# Mutating a nanobody against RelE

The starting design is a 118-residue nanobody that sits with all three CDR loops against RelE, the toxin of a bacterial addiction module.

RelE sequence: MPKIPVVFYRESDGTAPVLDWLDALPAKAQDKCRIKIERLYELGHELRRPEADLLRDGIYELRIGLQGMNYRILYFFHGRTAAVLAHGLVKERVVPSREIELALTRKRRFEQDPERHTYEET

Starting nanobody: EVQLVESGGGVVQPGGSLRLSCAASGFTLSGLRMAWYRQAAGIERELIASIIFGVNTHYVDSVKGRFTISRDNSENTMYLQMNSLRAEDTGLYYCARGLASSRKELYWGQGTLVTVSS

Predicted structure:
Amino acid sequence: MPKIPVVFYRESDGTAPVLDWLDALPAKAQDKCRIKIERLYELGHELRRPEADLLRDGIYELRIGLQGMNYRILYFFHGRTAAVLAHGLVKERVVPSREIELALTRKRRFEQDPERHTYEET
Amino acid sequence: EVQLVESGGGVVQPGGSLRLSCAASGFTLSGLRMAWYRQAAGIERELIASIIFGVNTHYVDSVKGRFTISRDNSENTMYLQMNSLRAEDTGLYYCARGLASSRKELYWGQGTLVTVSS
């Protein structure tokens, strides 16, 4: 399967929420998230349960379990050109609707101006 | 303690190739971003290539198609493959680890010297 580029959503001010969230995690959790992000890169749209699932409206969740913690990275696809990481959270039982709405807002902003909302190292 | 150690620099003729290595210790390469910078005499360090979580890469125009950034998670090491080297590629090459995008702190290695000359 062709690999799909994984990009990080950025805000208008240049900050990248998923990168900031990942930086705040313990090292072991960062490693687990990295492994799952690499799986998303390798499999793209073919990544399925139990590692990923569709929530709604084109927002997917990437599932990372570690030591009883349920980490989630919400993401969406931009055509066939990218998987865009939009939001990170720790889930208790379900992903709250407000977290999905935040990812949807970021998806809409990204689709209106992908270059402006793609994190780039400077 | 966090450490980055560059190696693989040397003297090479124009058109030649080198492969730089950046060995990380004190953290895993699961960090936010890793990058290669270079510094020629009299010039500020410039970003030349970056890789974020092993999946998102970027290159400045002057090196696109000639340089390739990669990493080996099992060896906790990042690489820069440099092909078709030019005299203007001469400089001190640093690997760097960045923190979150809102914090501009970078951790630097000591650098490895690349000299491209006849």
């Amino acid at each position: 399967m062709p690999k799909i580029p994984v990009v990080f959503y950025r805000e208008s001010d240049g900050t990248a929420p998923v990168l900031d969230w990942l930086d705040a995690l313990p090292a072991k959790a960062q490693d687990k998230c990295r492994i799952k992000i690499e799986r998303l890169y390798e499999l793209g749209h073919e990544l399925r349960r139990p590692e990923a699932d569709l929530l709604r409206d084109g927002i997917y969740e990437l599932r990372i379990g570690l030591q009883g913690m349920n980490y989630r990275i919400l993401y969406f696809f931009h055509g066939r050109t990218a998987a865009v990481l939009a939001h990170g959270l720790v889930k208790e039982r379900v992903v709250p609707s407000r977290e999905i709405e935040l990812a949807l807002t970021r998806k809409r902003r990204f689709e209106q101006d992908p270059e402006r909302h793609t994190y780039e190292e400077t | 303690e966090v450490q980055l150690v560059e190696s693989g620099g040397g003297v090479v003729q124009p058109g030649g190739s080198l492969r730089l290595s950046c060995a990380a210790s004190g953290f895993t390469l699961s960090g936010l971003r890793m990058a290669w910078y270079r510094q020629a005499a009299g010039i500020e360090r410039e970003l030349i290539a970056s890789i974020i979580f092993g999946v998102n890469t970027h290159y400045v125009d002057s090196v696109k198609g000639r340089f390739t950034i990669s990493r080996d998670n099992s060896e906790n090491t990042m690489y820069l493959q440099m092909n078709s080297l030019r005299a203007e590629d001469t400089g001190l090459y640093y690997c760097a680890r960045g923190l979150a995008s809102s914090r501009k702190e970078l951790y630097w290695g000591q650098g490895t010297l690349v000299t491209v000359s006849s």

Every structure and binding effect described here is computed, and none is measured. Numbering runs sequentially along each chain, not by an antibody scheme.

In CDR1, Ser30 hydrogen-bonds to RelE's Asp31, and Arg33 forms a salt bridge with RelE's Glu121. In CDR2, Ile52, Phe53 and Val55 cover a largely hydrophobic target surface that includes Val6, Phe8, Leu22 and Ile37. In CDR3, Ala100 and Ser101 meet the target helix that carries Asp20 and Asp23.

Each step mutates the nanobody, starting from the incumbent, the best design so far, and is judged against it.

## Step 1: Gly54→Asn

Q: Before Gly54→Asn goes on the order sheet, is it predicted to hurt binding?

A: No, it is predicted to help greatly, and the variant becomes the incumbent. Gly54 in CDR2 has no steady contact with RelE, and Asn54 only grazes the target's Glu38 and Tyr41. Such light contact hardly explains the gain; replacing a flexible glycine may steady the loop.

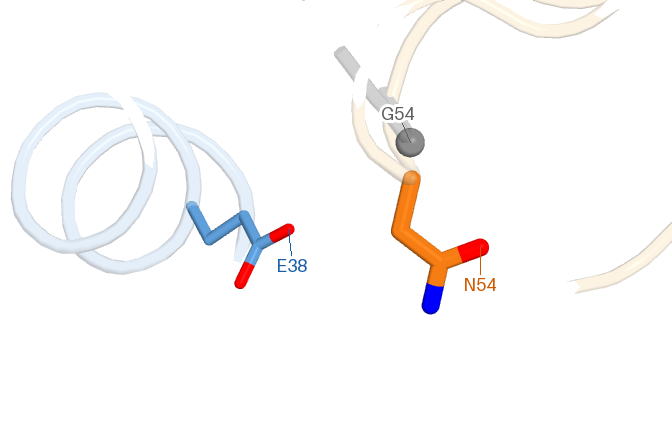
Gly54→Asn beside RelE's Glu38, with the old residue in gray, the new side chain in orange and the target in blue. Here and below, any dashes link polar atoms that lie close in one sampled model; the description keeps to bonds found in a majority of the models.

## Step 2: Ser30→Ile

Q: Does Ser30→Ile leave RelE bound more firmly than the incumbent does?

A: No, far less firmly in the prediction, so Ser30 stays. This CDR1 serine hydrogen-bonds to Asp31 on a target helix, whereas the isoleucine variant cannot be placed reliably on RelE. A bulky, branched side chain may not fit so close to the helix.

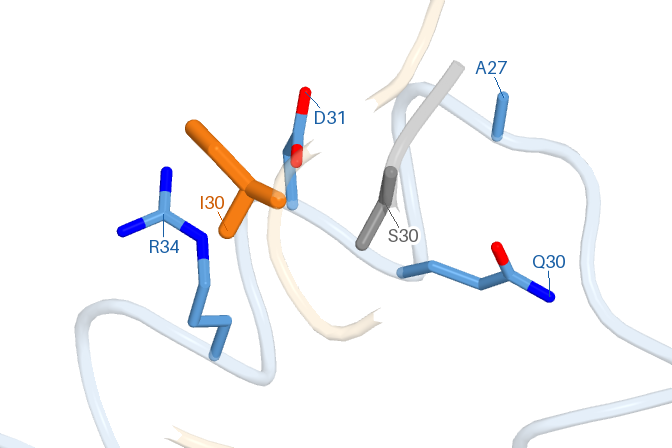
Ser30→Ile laid onto the incumbent's pose, with RelE's Ala27, Gln30, Asp31 and Arg34.

## Step 3: Ile52→Pro

Q: Compared with the incumbent, does the Ile52→Pro version have improved binding?

A: No, predicted binding declines sharply, and the mutation is dropped. Ile52 in CDR2 rests against the target's Phe8 and Leu19. Proline makes no lasting contact, and the nanobody sits differently. It probably both removes hydrophobic packing and distorts the backbone that presents the rest of CDR2.

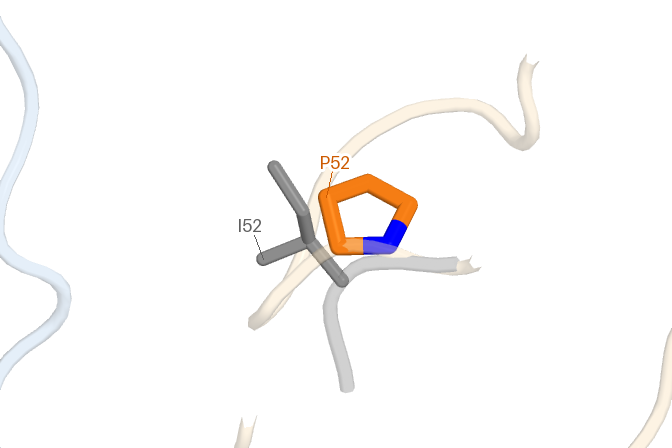
Ile52→Pro, with the old binder laid onto the new pose and no target residue close enough to draw.

## Step 4: Ser30→Tyr

Q: If the Ser30→Tyr variant were made, would it lose grip on RelE?

A: Yes, its grip is expected to loosen greatly, so the incumbent stands. Where serine offers a hydrogen bond to the target's Asp31, tyrosine yields no trustworthy arrangement of the complex. Having a hydroxyl is evidently not enough, and as with isoleucine, bulk is the likely obstacle.

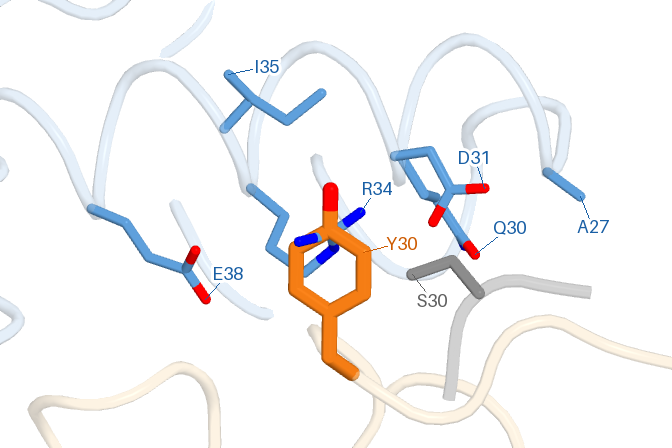
Ser30→Tyr laid onto the incumbent's pose, among RelE residues including Asp31, Arg34, Ile35 and Glu38.

## Step 5: His58→Tyr

Q: How does His58→Tyr change binding?

A: It leaves computed binding about as it is, and His58 is kept. Either ring at this CDR2 position lies against the target's Glu121. Elsewhere, the backbone of nanobody Ala100 gains a hydrogen bond to RelE's Tyr119, and nanobody Arg103 meets Glu121, but these additions bring no clear benefit.

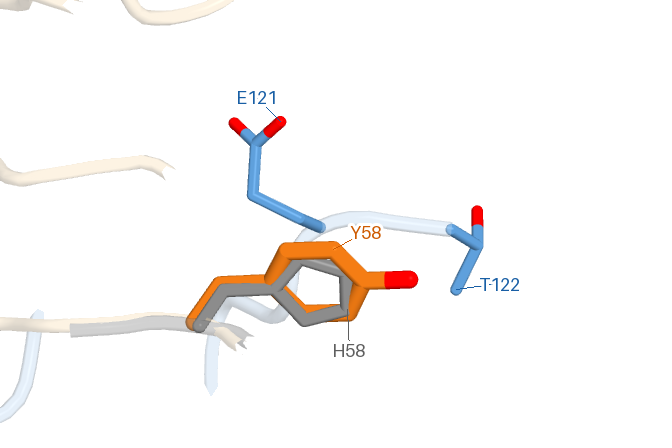
His58→Tyr beside RelE's Glu121 and Thr122.

## Step 6: Ser50→Glu

Q: Is binding impaired by Ser50→Glu?

A: Yes, modelled binding is severely impaired, and Ser50 remains. In the incumbent this CDR2 serine hydrogen-bonds to the target's Glu121; with glutamate, no dependable binding position emerges. The mutation would put a longer, negatively charged side chain beside another carboxylate, so repulsion and crowding are plausible causes.

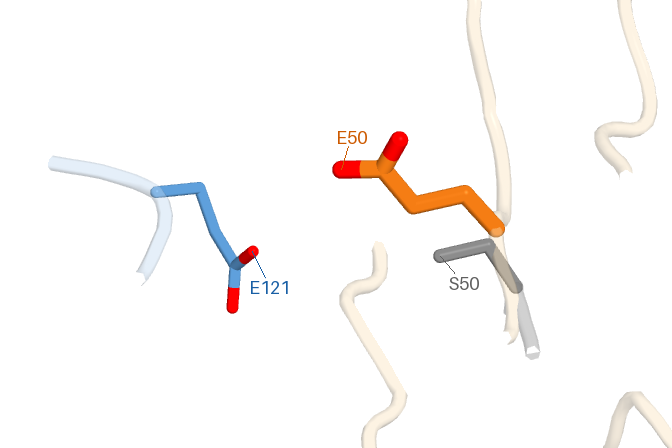
Ser50→Glu with RelE's Glu121.

## Step 7: Phe53→His

Q: Before ordering Phe53→His, should we expect it to hurt binding?

A: Yes, predicted binding suffers badly, so the mutation is set aside. Phe53 in CDR2 nestles against Leu22, Arg34 and Ile37 on RelE's helices, while the histidine variant's placement is uncertain. Histidine keeps a ring but is smaller and more polar, which probably suits this largely nonpolar site poorly.

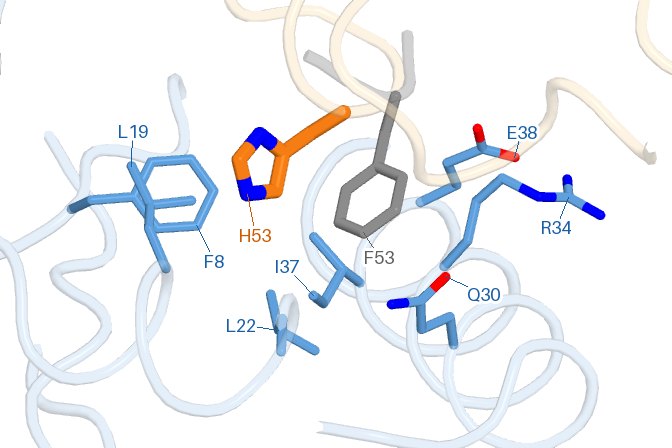
Phe53→His laid onto the incumbent's pose, among RelE residues including Phe8, Leu22, Arg34 and Ile37.

## Step 8: Ala100→Lys

Q: Is RelE held more firmly with Ala100→Lys?

A: No, about as firmly by computation, and Ala100 stays. This CDR3 alanine touches the target's Leu19 and hydrogen-bonds through its backbone to the target's Asp23. Lysine merely brushes RelE's Asp20 and Asp23. It forms no salt bridge, which may be why the complementary charge earns nothing.

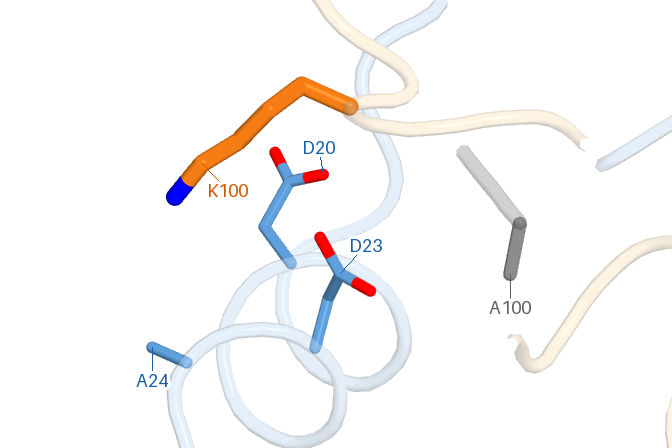
Ala100→Lys, with the old binder laid onto the new pose, near RelE's Asp20, Asp23 and Ala24.

## Step 9: Arg33→Ser

Q: Does the Arg33→Ser version improve on the incumbent's binding?

A: No, computed binding declines steeply, so Arg33 is retained. The CDR1 arginine forms a salt bridge with the target's Glu121. Serine still hydrogen-bonds to that glutamate, and nanobody Ala100 gains packing against RelE's Asp23. Neither compensates, suggesting that arginine's charge and reach matter here.

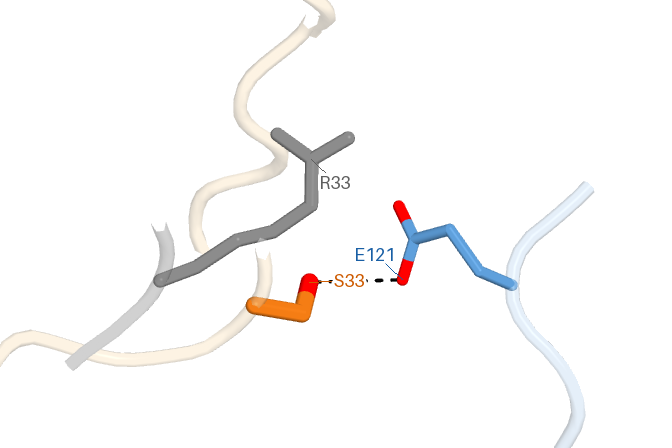
Arg33→Ser beside RelE's Glu121.

## Step 10: Ser101→Met

Q: Would a Ser101→Met variant lose its grip?

A: Yes, its predicted grip is far looser, and the incumbent is unchanged. Ser101 in CDR3 fits against the target's Leu19 and Asp20 and hydrogen-bonds to its Asp20 and Asp23. The methionine variant has no convincing fit, probably because a long, nonpolar side chain needs more room and cannot replace the hydroxyl's bonds.

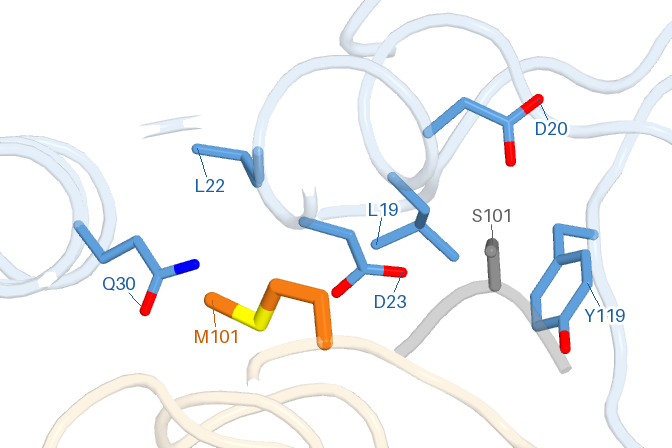
Ser101→Met laid onto the incumbent's pose, among RelE residues including Leu19, Asp20, Asp23 and Tyr119.

## Step 11: Leu29→Lys

Q: Briefly, what does Leu29→Lys do to binding?

A: It boosts predicted binding greatly and joins Asn54 in the new incumbent. Leu29 in CDR1 makes no consistent target contact. Lysine lies against RelE's Ala27 and hydrogen-bonds to the backbone of its Asp23 and Leu25, where a helix gives way to a loop. Helix ends like this expose carbonyl oxygens, which plausibly welcome a positively charged donor. In CDR3, Ala100 also gains packing against the target's Asp20 and Asp23, and Ser101 against its Thr15.

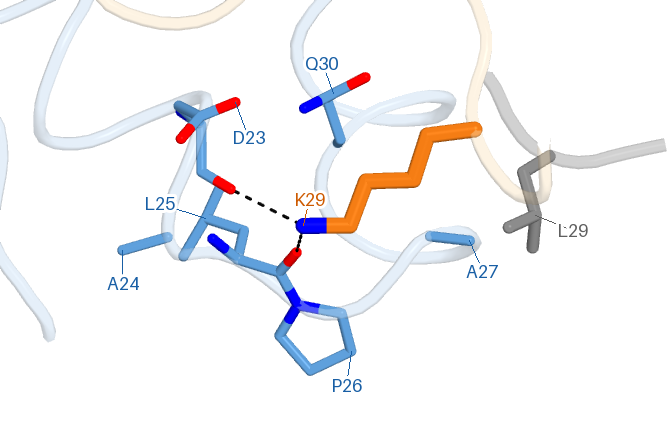
Leu29→Lys beside RelE's Asp23 through Ala27 and Gln30.

## Step 12: Phe53→Asp

Q: Does Phe53→Asp impair binding?

A: Yes, heavily, according to the prediction, so Phe53 stays. Phenylalanine contacts the target's Leu22, Arg34 and Ile37, but the aspartate variant finds no reliable seat. Although aspartate could in principle pair with Arg34, this result and the histidine one suggest that the site needs a large hydrophobic group.

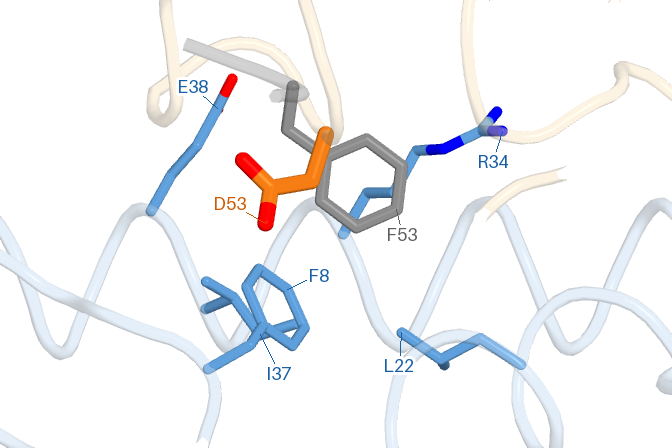
Phe53→Asp with RelE's Phe8, Leu22, Arg34, Ile37 and Glu38.

## Step 13: Ser30→Pro

Q: If Ser30→Pro goes on the order sheet, is binding likely to suffer?

A: No, it is predicted to be essentially neutral, and the incumbent keeps Ser30. Proline trades the hydrogen bond to the target's Asp31 for packing against the same residue. That bond therefore seems dispensable, and compactness may be what separates serine and proline from isoleucine and tyrosine.

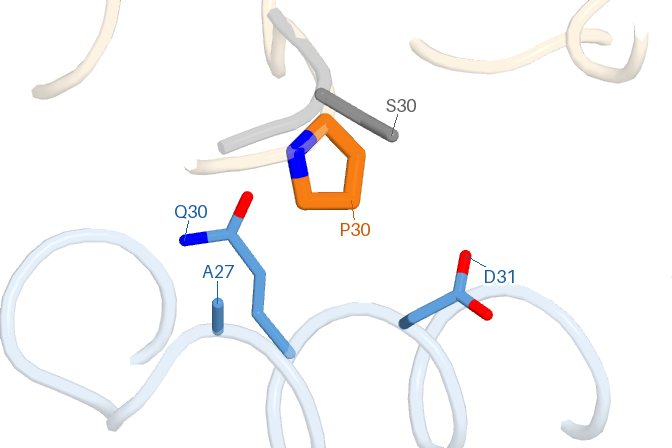
Ser30→Pro beside RelE's Ala27, Gln30 and Asp31.

## Step 14: Lys29→Met

Q: Does Lys29→Met leave the target more firmly bound?

A: No, less firmly as modelled, so Lys29 remains. Methionine loses the hydrogen bonds to the backbone of RelE's Asp23 and Leu25 and only skims its Ala27. Nanobody Arg33 also loses contact with the target's Tyr119, and Ser50 with its Glu121. New packing by nanobody His58, Leu99 and Ser101 does not make up the difference. Since methionine is similarly long, lysine's amino group appears to be what counts.

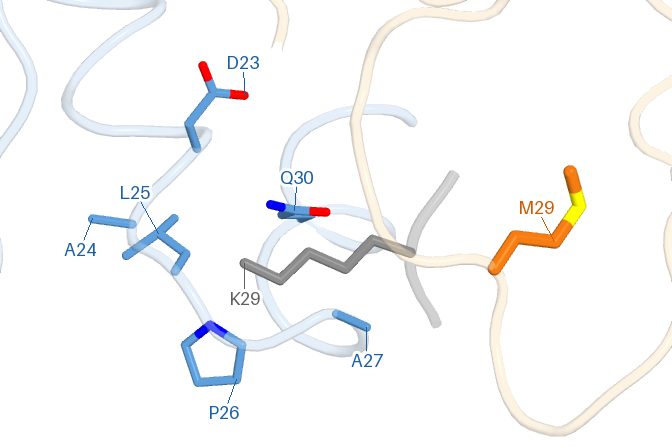
Lys29→Met among RelE residues including Asp23, Leu25 and Ala27.

## Step 15: Asn56→Leu

Q: Set against the incumbent, does the Asn56→Leu version bind better?

A: No, predicted binding declines, and Asn56 is kept. This CDR2 asparagine hydrogen-bonds to the backbone of Val6 in a target strand. Leucine instead leans on RelE's Val6 and Phe8, while nanobody Val55 loses its packing against the target's Val6 and Ile37, and Ala100 against its Asp20. The hydrogen bond may help hold CDR2 in place.

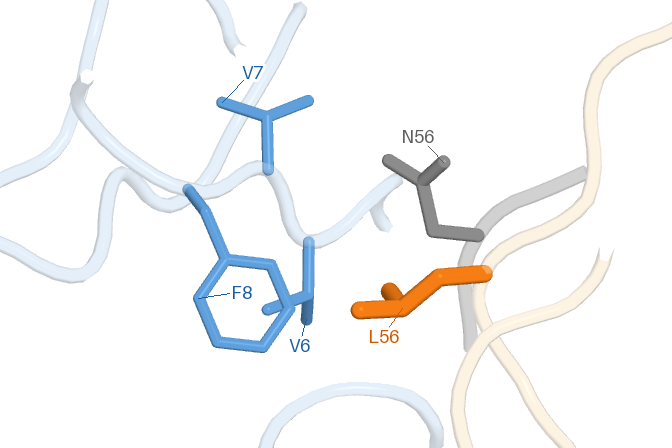
Asn56→Leu beside RelE's Val6, Val7 and Phe8.

## Step 16: Asn54→Lys

Q: Would the nanobody lose grip with Asn54→Lys?

A: No, its expected grip stays about the same, and Asn54 carries forward. Asparagine lightly touches the target's Glu38 and Tyr41, while lysine rests against Glu38 without forming a salt bridge. Simply bringing opposite charges together seems to add little here.

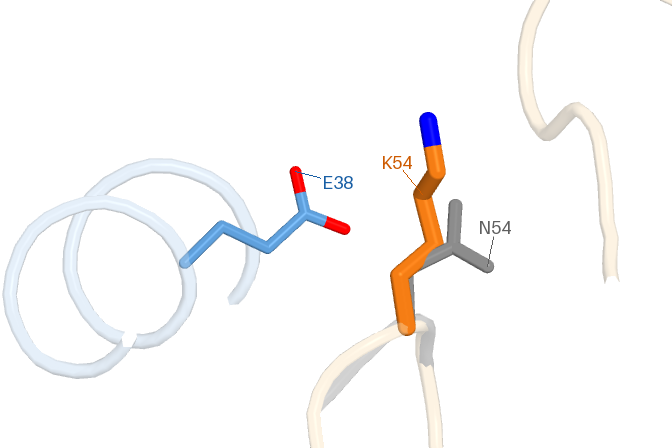
Asn54→Lys beside RelE's Glu38.

## Step 17: Leu99→Val

Q: In short, how does Leu99→Val affect binding?

A: It leaves modelled binding much as it is, so Leu99 stays. Both side chains at this CDR3 position make only glancing contact with the target's Asp23, which may explain the tolerance. Nanobody Ala100 loses its packing against RelE's Asp20 at no evident cost.

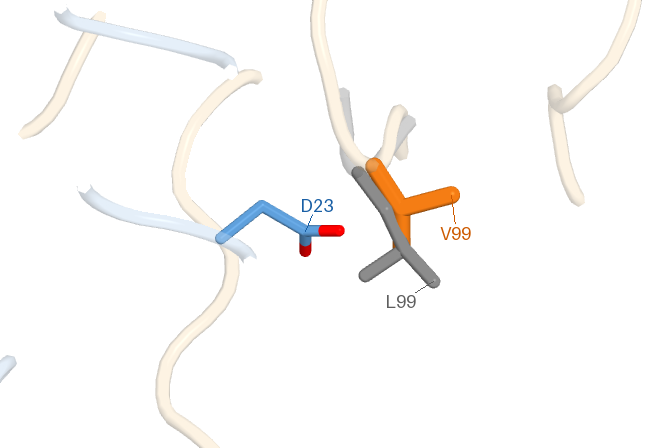
Leu99→Val near RelE's Asp23.

## Step 18: Asn54→Arg

Q: Is binding impaired by Asn54→Arg?

A: No, predicted binding is preserved, though not clearly improved, and the incumbent stands. Like asparagine, arginine scarcely meets the target's Glu38 and Tyr41. With asparagine, lysine and arginine performing alike, their advantage over glycine may come from restraining the backbone more than from any particular contact.

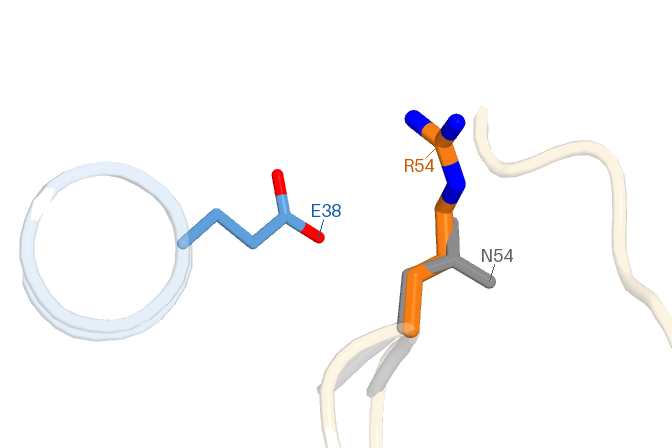
Asn54→Arg near RelE's Glu38.

## The best design

The best design overall is the incumbent from step 11. It carries Leu29→Lys/Gly54→Asn, has a confidently modelled interface and is predicted to bind far better than the start.

Final nanobody: EVQLVESGGGVVQPGGSLRLSCAASGFTKSGLRMAWYRQAAGIERELIASIIFNVNTHYVDSVKGRFTISRDNSENTMYLQMNSLRAEDTGLYYCARGLASSRKELYWGQGTLVTVSS

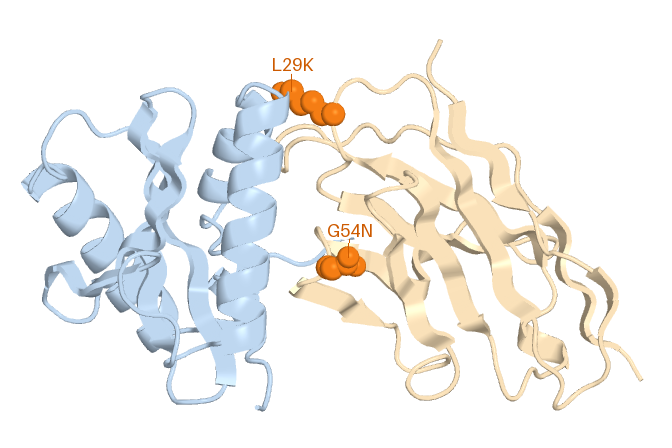
The whole final complex, with RelE in pale blue, the nanobody in pale orange and the Leu29→Lys/Gly54→Asn side chains as orange spheres.

## What RelE wants from a binder

The predictions favor a hydrophobic center in CDR2, with Ile52, Phe53 and Val55 covering the target's Val6, Phe8, Leu19, Leu22 and Ile37. Around it they favor well-placed polar groups on the nanobody: Lys29 for the target backbone at Asp23 and Leu25, Arg33 for Glu121, Asn56 for the Val6 backbone, and a small hydroxyl at 101 for Asp20.

Nanobody position 30 does best with a compact residue, serine or proline, and position 54 with asparagine, lysine or arginine in place of glycine. Positions 58, 99 and 100 tolerate the mutations tried without gaining from them.

The predictions argue against bulk at nanobody positions 30 and 101, proline at 52, polar residues at 53 and an acid at 50. They also disfavor giving up the positive charge at 29 or 33, or trading the hydrogen bond at 56 for hydrophobic contact.